# Side-chain replacements in an antibody against SecB

The target was the protein-export chaperone SecB from Microbacterium: MSSYTIDSTAELVEHVSLSQIRVYETGSRAKSYDDLEASAVNFNLGYAERTEGRELEDRFRFVVETPSTDYLFELGAIYTLDLDAEIPQDVRIDFAERVGFMALFPYLREYLTSSAARLNRPGPLLDFVRPGDMKITESSPEADDADPASSV

The starting antibody Fv had these variable domains: VH: EVQLVESGGGVVQPGGSLRLSCVASGFRFRLYGINWVRQAPGKGLEWVAFVWDFLNKRYYAESVRGRFTISRDDSKNTVFLQMDSLRPEDTAIYYCAKEGTWGVGGQASYFFDHWGQGTLVTVSS VL: QSALTQPASVSGSPGQSITISCTGTTSDIGRYNFISWYQQHPGKAPKAIIFDANKRPSGISNRFSGSKFGNTASLTISGLQAEDEADYYCAAYLNRGKYLFGGGTKVTVL

A model of the two together, with the target as the first chain:
């Protein structure tokens, strides 16, 4: 008896419901006013996934440096499938890029804004992001020590 | 290239203190967790402590909580492990290890991608 | 401190495949792919050979592969060679910067 395989993000969307958004860790810290010009804006994003029975999770870790404030925000979007199916890794990654990230981005925007306000610092206003604008890639130990996350 | 160089090991009596250093280079020190991992003679690896300069986060194994203090010197890319109230079971090689990188839009990689060569701590009565 | 469970030793002949198990709980192994493997030759520092349960760092031979099923992670070394004789450790990330290692497995090449 063969298991069913979901072969595309479009098909996966038809079989999932967002069931929970779970926060794993947060943190924010204002920098002294003497340090406001010392840092560039850097945006580091990490991704982890989970499948467990009919649950699928896209878990993201946002590490954000700004001239005024540092932020950590790690959370996951948890989906429930309406059937038993295999989901190939390339489909899971494409889904995370187009759907999973987009589900969590408004939470990141709200967290940065509210945390900055509580710390009496300028809040970054994140611009809109279209589905697929963020790509999940493997880390490279041979990167030039440049901070590529600053471009996100 | 990423380098981690430990120092400060030595011989000490039970109840004594030592301070280990780990000098890091070749990566943005602020963005990655730095860990101490120890290995008793003829034994396996044991995670000891973690520091992440970003937001000044620090975590300890229960076996060392209250006796060991991890800290850093921002100006020198250096992590310290202050070990107080040392016991014979603390005898080990102490390794400094870098947590894996967080690429641009990359996968979170929770592992130790680079290790120092270690420094020996001997606690003998 | 509880360790992940590994066999104390595994042996094989040159050219064969061997598999090392690493067993834990749902919270340390089963739920996420936060599993890594380290090779340690005598007198040397450990070296990462697998991360994220089944991925290889740059420069690691494709003879090394990792997998996970339920609460057990596995390291497979195919085409066993003399230089593979070493100690092997699994590790799991437990959130908030904490890690847990397995007890280690000595691999002997016969």
């Amino acid at each position: 008896m063969s298991s069913y395989t979901i072969d595309s993000t479009a098909e996966l969307v038809e079989h999932v419901s967002l069931s929970q958004i779970r926060v794993y860790e947060t943190g924010s810290r204002a920098k002294s006013y003497d340090d406001l010009e010392a840092s560039a804006v850097n945006f580091n994003l990490g991704y982890a996934e989970r499948t467990e029975g009919r649950e699928l999770e896209d878990r993201f870790r946002f590490v954000v440096e700004t001239p005024s404030t540092d932020y950590l925000f790690e959370l996951g979007a948890i989906y429930t499938l309406d059937l038993d199916a295999e989901i190939p890794q390339d489909v899971r990654i494409d889904f995370a890029e187009r759907v999973g990230f987009m589900a969590l981005f408004p939470y990141l925007r709200e967290y940065l804004t509210s945390s900055a306000a509580r710390l009496n610092r300028p809040g970054p206003l994140l611009d809109f992001v279209r589905p697929g604008d963020m790509k999940i890639t493997e880390s490279s130990p041979e990167a030039d020590d440049a901070d590529p996350a600053s471009s996100v | 290239e990423v380098q981690l160089v430990e120092s400060g090991g030595g011989v000490v009596q039970p109840g004594g203190s030592l301070r280990l250093s780990c000098v890091a280079s070749g990566f943005r020190f602020r963005l990655y967790g730095i860990n101490w991992v120890r290995q008793a003679p003829g034994k396996g690896l044991e995670w000891v402590a973690f520091v992440w300069d970003f937001l000044n986060k620090r975590y300890y194994a229960e076996s060392v909580r209250g006796r060991f203090t991890i800290s850093r010197d921002d100006s020198k890319n250096t992590v310290f492990l202050q070990m107080d109230s040392l016991r014979p079971e603390d005898t080990a090689i102490y390794y400094c290890a870098k947590e894996g990188t967080w690429g641009v839009g990359g996968q979170a990689s929770y592992f130790f991608d680079h290790w120092g060569q270690g420094t020996l701590v001997t606690v003998s009565s | 401190q509880s360790a992940l469970t590994q066999p104390a030793s595994v042996s094989g002949s040159p050219g064969q495949s061997i598999t090392i198990s690493c067993t834990g709980t749902t919270s340390d192994i089963g739920r996420y792919n936060f599993i890594s493997w380290y090779q340690q030759h005598p007198g040397k520092a450990p070296k990462a050979i697998i991360f994220d349960a089944n991925k290889r760092p740059s420069g690691i031979s494709n003879r090394f592969s990792g997998s996970k099923f339920g609460n057990t992670a596995s390291l497979t070394i195919s085409g066993l060679q003399a230089e593979d004789e070493a100690d092997y450790y699994c590790a799991a990330y437990l959130n908030r910067g904490k890690y847990l290692f397995g007890g280690g497995t000595k691999v002997t090449v016969l």

The site lay mainly on the target's strands, where charged residues such as E25, R59, R61 and E65 mingled with nonpolar ones such as L45, V63 and L72. It extended to a loop carrying T137 and E138. Residues are numbered sequentially along each chain.

All structures and binding effects were computed, and none was measured. Each trial was built on and compared with the working design, the best up to that point.

## Trial 1: heavy-chain D53Y

Heavy-chain D53, in CDR-H2, only grazed target R29. Replacing it with tyrosine reduced predicted binding. The variant could not be placed reliably on the target, and so faint an original contact did not explain why.

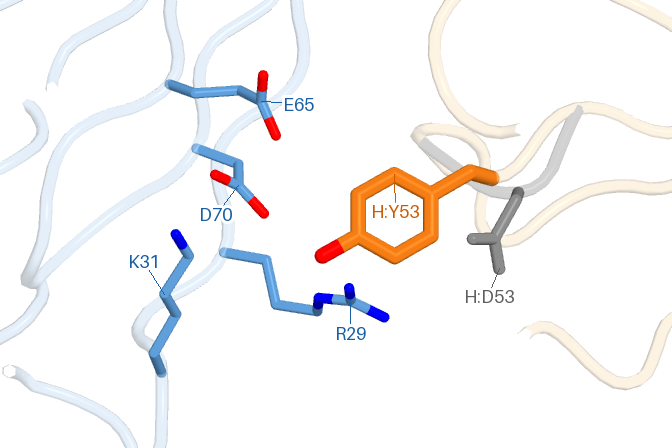
Heavy-chain D53Y overlaid on the earlier pose near target R29 and K31, with the old side chain gray, the new one orange and target residues blue. Throughout, dashed lines are the polar contacts of just the one model drawn; some don't hold up in repeat predictions, and the text doesn't count them.

## Trial 2: heavy-chain V104L

In CDR-H3, heavy-chain V104 lightly touched target T137 and A149. The longer leucine was computed to be unfavorable. Its position was uncertain, leaving the cause open.

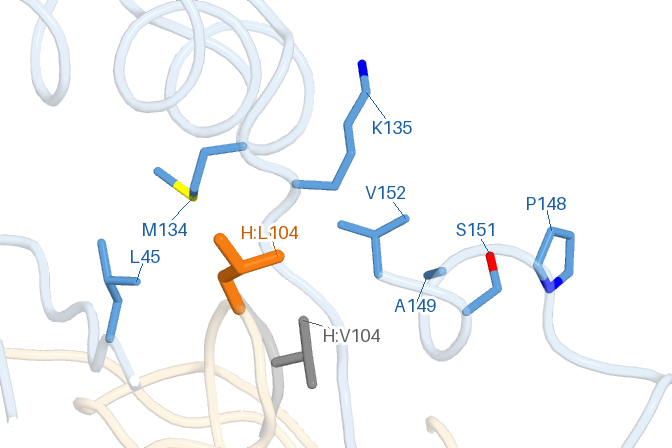
Heavy-chain V104L near target L45, M134 and A149.

## Trial 3: heavy-chain R30H and light-chain Y32R

Heavy-chain R30 formed salt bridges with target E65 and D70, close to the like charges of R29 and K31. Light-chain Y32 hydrogen-bonded to target Y24, E57 and R59 and lay against R50 and R59.

Together, the replacements were predicted to be severely damaging, and no dependable binding geometry emerged. A mostly neutral histidine would weaken the salt bridges, while the new arginine would face the target's own arginines. Either could have been responsible.

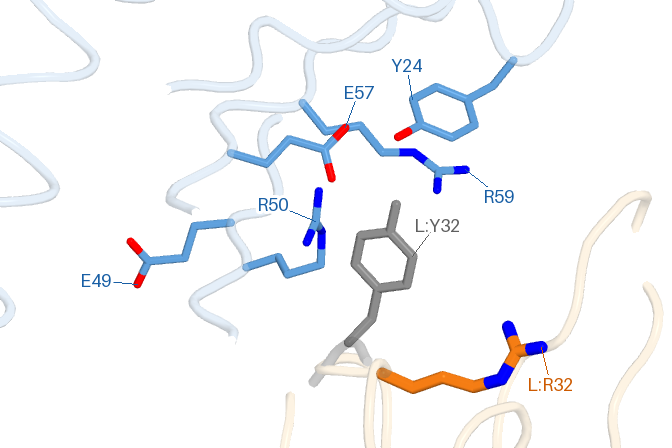
Light-chain Y32R overlaid on the earlier pose beside target R50, E57 and R59.

## Trial 4: heavy-chain S109Y

Heavy-chain S109 had no persistent contact with the target. With tyrosine there, predicted binding was essentially unchanged, and the replacement was not kept. The ring rested on target G46 and R61, but heavy-chain W102 and A108 lost their packing on G46, so the gains and losses may have canceled.

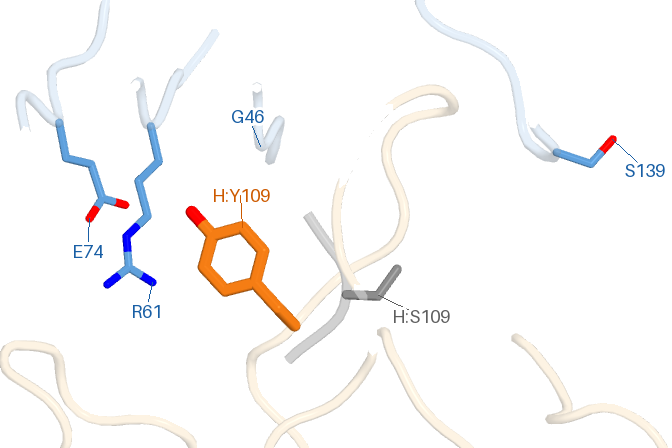
Heavy-chain S109Y beside target G46 and R61.

## Trial 5: light-chain K55L

Light-chain K55, in CDR-L2, lay against target E138. The leucine variant was a poorer predicted binder, with no well-defined placement. Removing a positive charge beside a glutamate was a plausible cause.

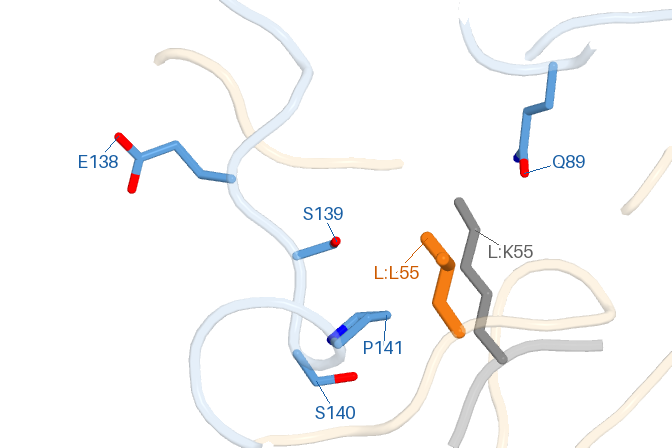
Light-chain K55L near target E138 and P141.

## Trial 6: light-chain N95R

Light-chain N95, in CDR-L3, hydrogen-bonded to target R59. Arginine was computed to be unfavorable here, and its contacts could not be established. It probably exchanged a hydrogen-bond acceptor for a repelling charge.

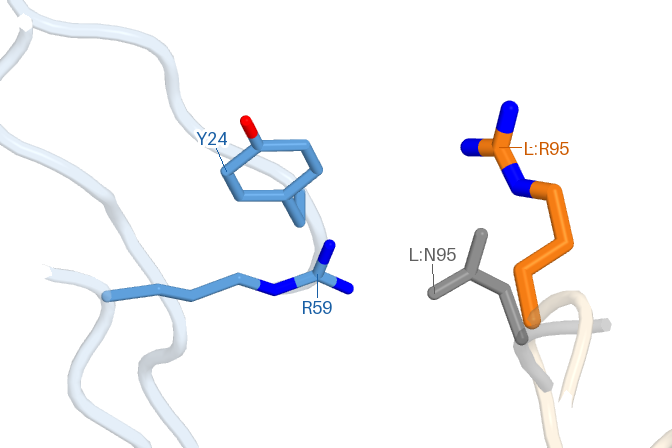
Light-chain N95R beside target Y24 and R59.

## Trial 7: heavy-chain R28I and Y110F

Heavy-chain R28 formed a salt bridge with target E65, and heavy-chain Y110 hydrogen-bonded to target E74. The double replacement sharply reduced predicted binding and left the arrangement of the complex uncertain. Both edits removed polar groups facing target carboxylates, but their effects could not be separated.

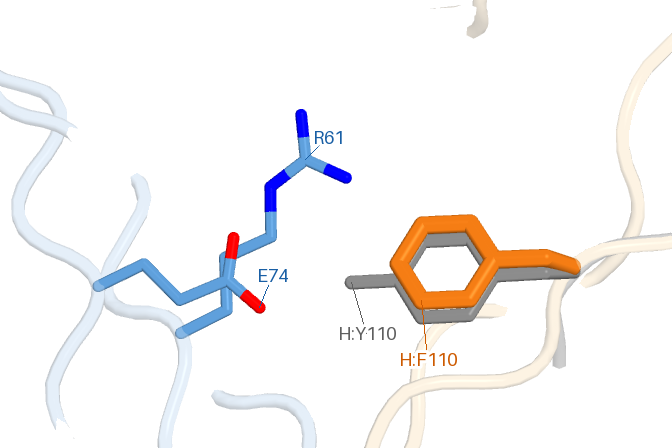
Heavy-chain Y110F overlaid on the earlier pose beside target R61 and E74.

## Trial 8: heavy-chain F54G and V104G

Heavy-chain F54 covered target V63, V64, E65, D70 and Y71, whereas heavy-chain V104 only brushed T137 and A149. The variant with both glycines was a much poorer predicted binder and had no trustworthy pose. Losing the broad aromatic contact was a likely contributor, although the second edit or added loop flexibility could also have mattered.

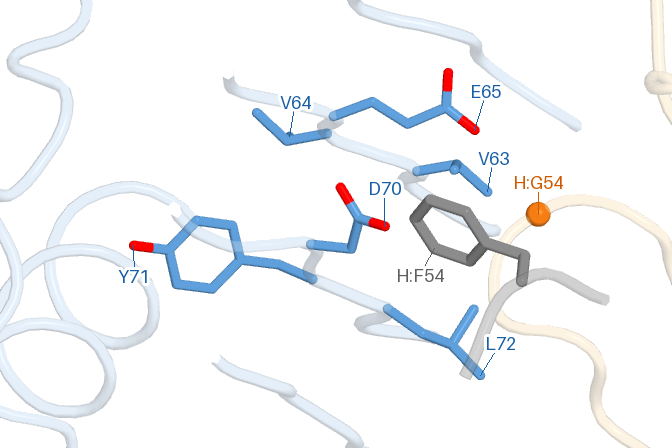
Heavy-chain F54G beside target V63, E65, D70 and Y71.

## Trial 9: heavy-chain W52I and D53T

Heavy-chain W52 rested on target R61, V63 and L72, while its neighbor D53 grazed target R29. The pair of replacements was predicted to be damaging, with no clear docking arrangement. Isoleucine may have covered too little surface, but D53 had also resisted replacement in trial 1.

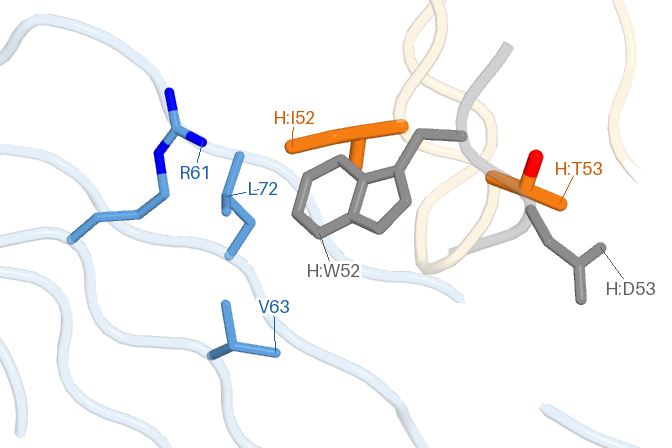
Heavy-chain W52I and D53T with target R61, V63 and L72.

## Trial 10: heavy-chain Q107R

Heavy-chain Q107 met target T137 through a hydrogen bond between backbones. Arginine improved predicted binding, and this variant became the working design.

The new side chain lay along target Y47 and formed salt bridges with E49 and E138. Arginine's long, partly nonpolar stem and charged tip probably suited an aromatic residue with acids nearby.

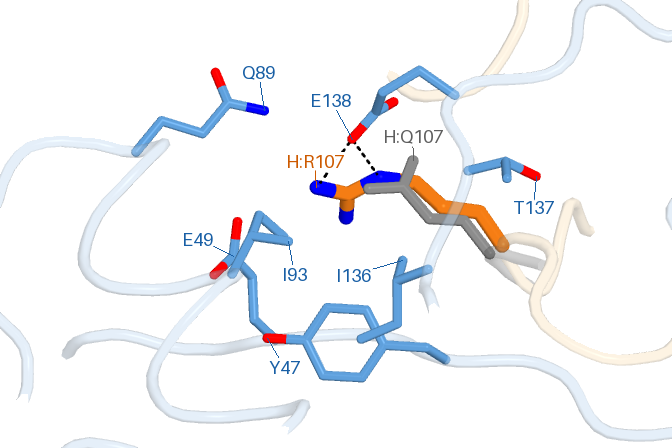
Heavy-chain Q107R among target Y47, E49 and E138.

## Trial 11: heavy-chain G103D and A108L

Heavy-chain G103 skimmed target N44, L45 and G46. Heavy-chain A108 touched target G46 and shared a backbone hydrogen bond with Y47. The combination was computed to be favorable, and both replacements were carried forward.

The antibody shifted on the target. Its leucine kept the backbone bond and spread across target G46, Y47, A48 and R61, while its aspartate made only marginal contact. Fuller packing was a reasonable explanation, though neither edit was tested alone.

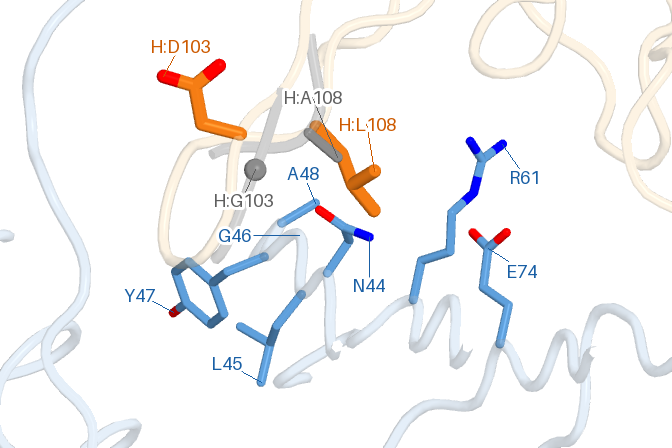
Heavy-chain A108L and G103D along target G46, Y47, A48 and R61.

## Trial 12: light-chain Y32W

Light-chain Y32 now hydrogen-bonded to target Y24 and E57 and lay against R50 and R59. Tryptophan was predicted to be advantageous and joined the working design.

The hydrogen bonds disappeared, but the larger ring contacted target A48, E49, R50, E57 and R59. Together with trial 3, this suggested that the patch favored a broad, uncharged ring, which can lie flat against arginines.

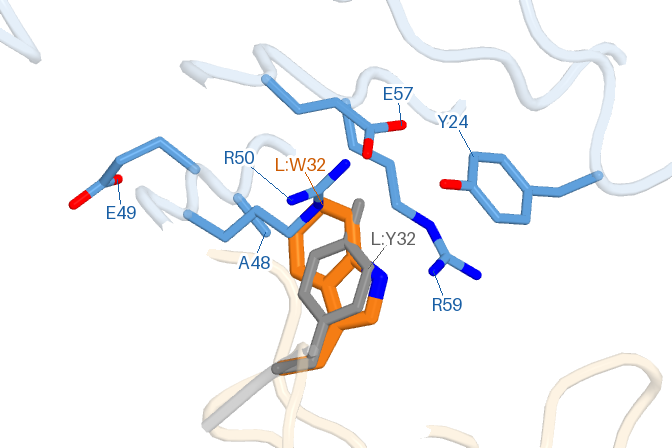
Light-chain Y32W against target A48, R50, E57 and R59.

## Trial 13: heavy-chain G105V and light-chain F34N

Heavy-chain G105 had only a slight contact with target T137, and light-chain F34 rested on target A48 and R59. The two replacements were computed to be strongly unfavorable.

The valine reached target L45 and M134 and made a backbone hydrogen bond to T137, and heavy-chain V104 gained one to L45. However, the asparagine made no lasting contact, and heavy-chain L108 lost target A48. Poorer packing around A48 may have outweighed the gains, or valine may have strained a loop suited to glycine.

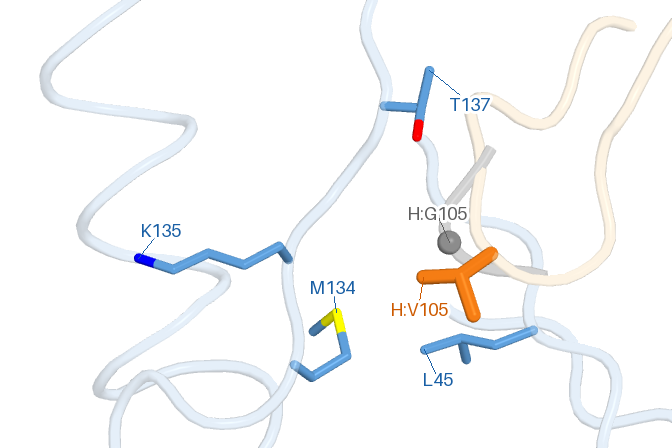
Heavy-chain G105V near target L45, M134 and T137.

## Trial 14: heavy-chain L55Y and D103T

Heavy-chain L55 lay against target G27, S28, R29, D70 and L72, while heavy-chain D103 had no stable contact. The variant was a better predicted binder, and both replacements were retained.

The tyrosine extended along target E25, T26, G27 and L72, hydrogen-bonding to E25 and pairing its backbone with that of S28. The threonine merely brushed target L45 and G46. As the pose shifted, heavy-chain D53 gained a backbone hydrogen bond to target R29, but heavy-chain R28 lost target E65 and heavy-chain W52 lost target R61 and V63. Tyrosine's blend of packing and hydrogen bonding may have helped, as may removing an aspartate from an acidic target's vicinity.

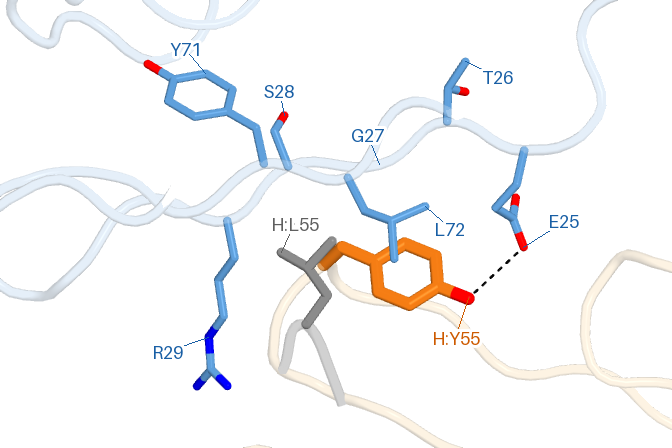
Heavy-chain L55Y along target E25, G27, S28 and L72.

## Trial 15: heavy-chain Y59R

Heavy-chain Y59 both lay against and hydrogen-bonded to target E25. Predicted binding was reduced with arginine.

The pose moved, and heavy-chain R59 and K57 both formed salt bridges with target E25, while heavy-chain Y55 lost its hold on that residue. Heavy-chain R28 and W52 recovered some earlier contacts. The new charge pairs apparently did not compensate for the lost tyrosine interactions.

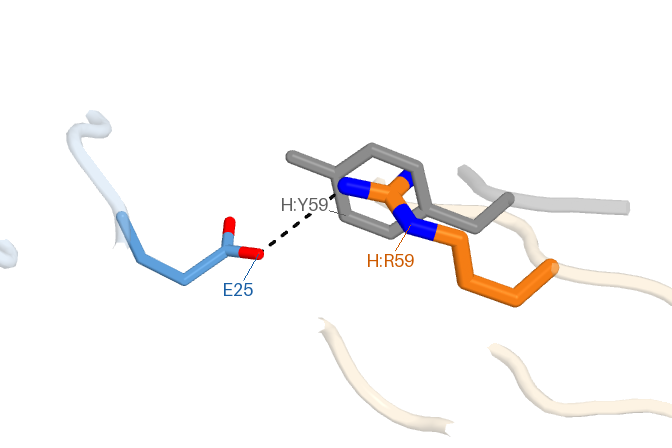
Heavy-chain Y59R beside target E25.

## Trial 16: heavy-chain Y110Q

Heavy-chain Y110 now hydrogen-bonded to target R61 and E74 and rested on R61. Glutamine was predicted to be tolerated, without a clear gain, so tyrosine stayed.

The glutamine scarcely reached target R61. In a shifted pose, heavy-chain D74 gained a salt bridge with target R29, while heavy-chain R107 lost its bridge with target E138. The tyrosine's contacts thus seemed dispensable here, suggesting that their loss alone might not explain trial 7.

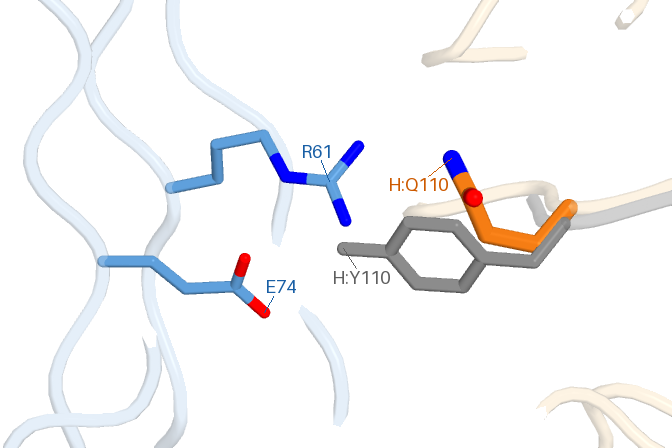
Heavy-chain Y110Q beside target R61 and E74.

## The final design

The best design came from trial 14 and carried heavy-chain L55Y, G103T, Q107R and A108L with light-chain Y32W. It was a far better predicted binder than the starting antibody, and its interface was modelled with confidence.

Its sequences were: VH: EVQLVESGGGVVQPGGSLRLSCVASGFRFRLYGINWVRQAPGKGLEWVAFVWDFYNKRYYAESVRGRFTISRDDSKNTVFLQMDSLRPEDTAIYYCAKEGTWTVGGRLSYFFDHWGQGTLVTVSS VL: QSALTQPASVSGSPGQSITISCTGTTSDIGRWNFISWYQQHPGKAPKAIIFDANKRPSGISNRFSGSKFGNTASLTISGLQAEDEADYYCAAYLNRGKYLFGGGTKVTVL

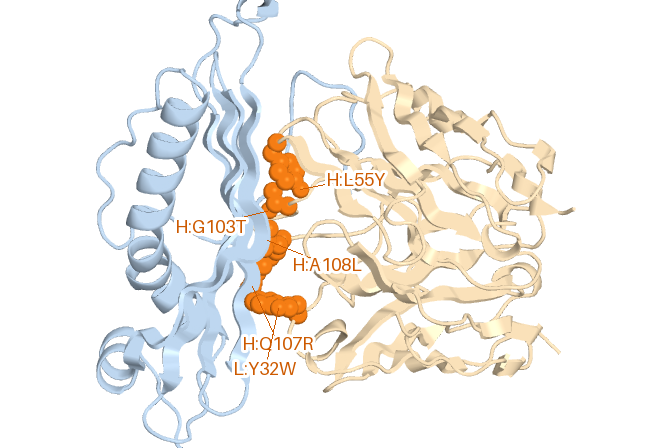
The final complex, with the target pale blue, the antibody pale orange and side chains that differ from the start as orange spheres.

## What the predictions favor against SecB

The clearest preferences, each from a single replacement, were for arginine at heavy-chain 107, beside target Y47 and E138, and tryptophan at light-chain 32, over target R50 and R59. Paired replacements also supported leucine at heavy-chain 108, across target G46 to A48, and tyrosine at heavy-chain 55, beside target E25.

The predictions favored keeping tyrosine at heavy-chain 59, asparagine at light-chain 95, lysine at light-chain 55, and the lightly contacting heavy-chain D53 and V104. Less directly, they supported the rings of heavy-chain F54 and light-chain F34 and the salt bridges of heavy-chain R30. Heavy-chain 109 and 110 allowed some variation.

The changes to avoid were positive charge beside target R59, removal of broadly packed aromatic rings, and exchanging the tyrosine at target E25 for a salt bridge. Added charge was predicted to help where the side chain also packed against the target.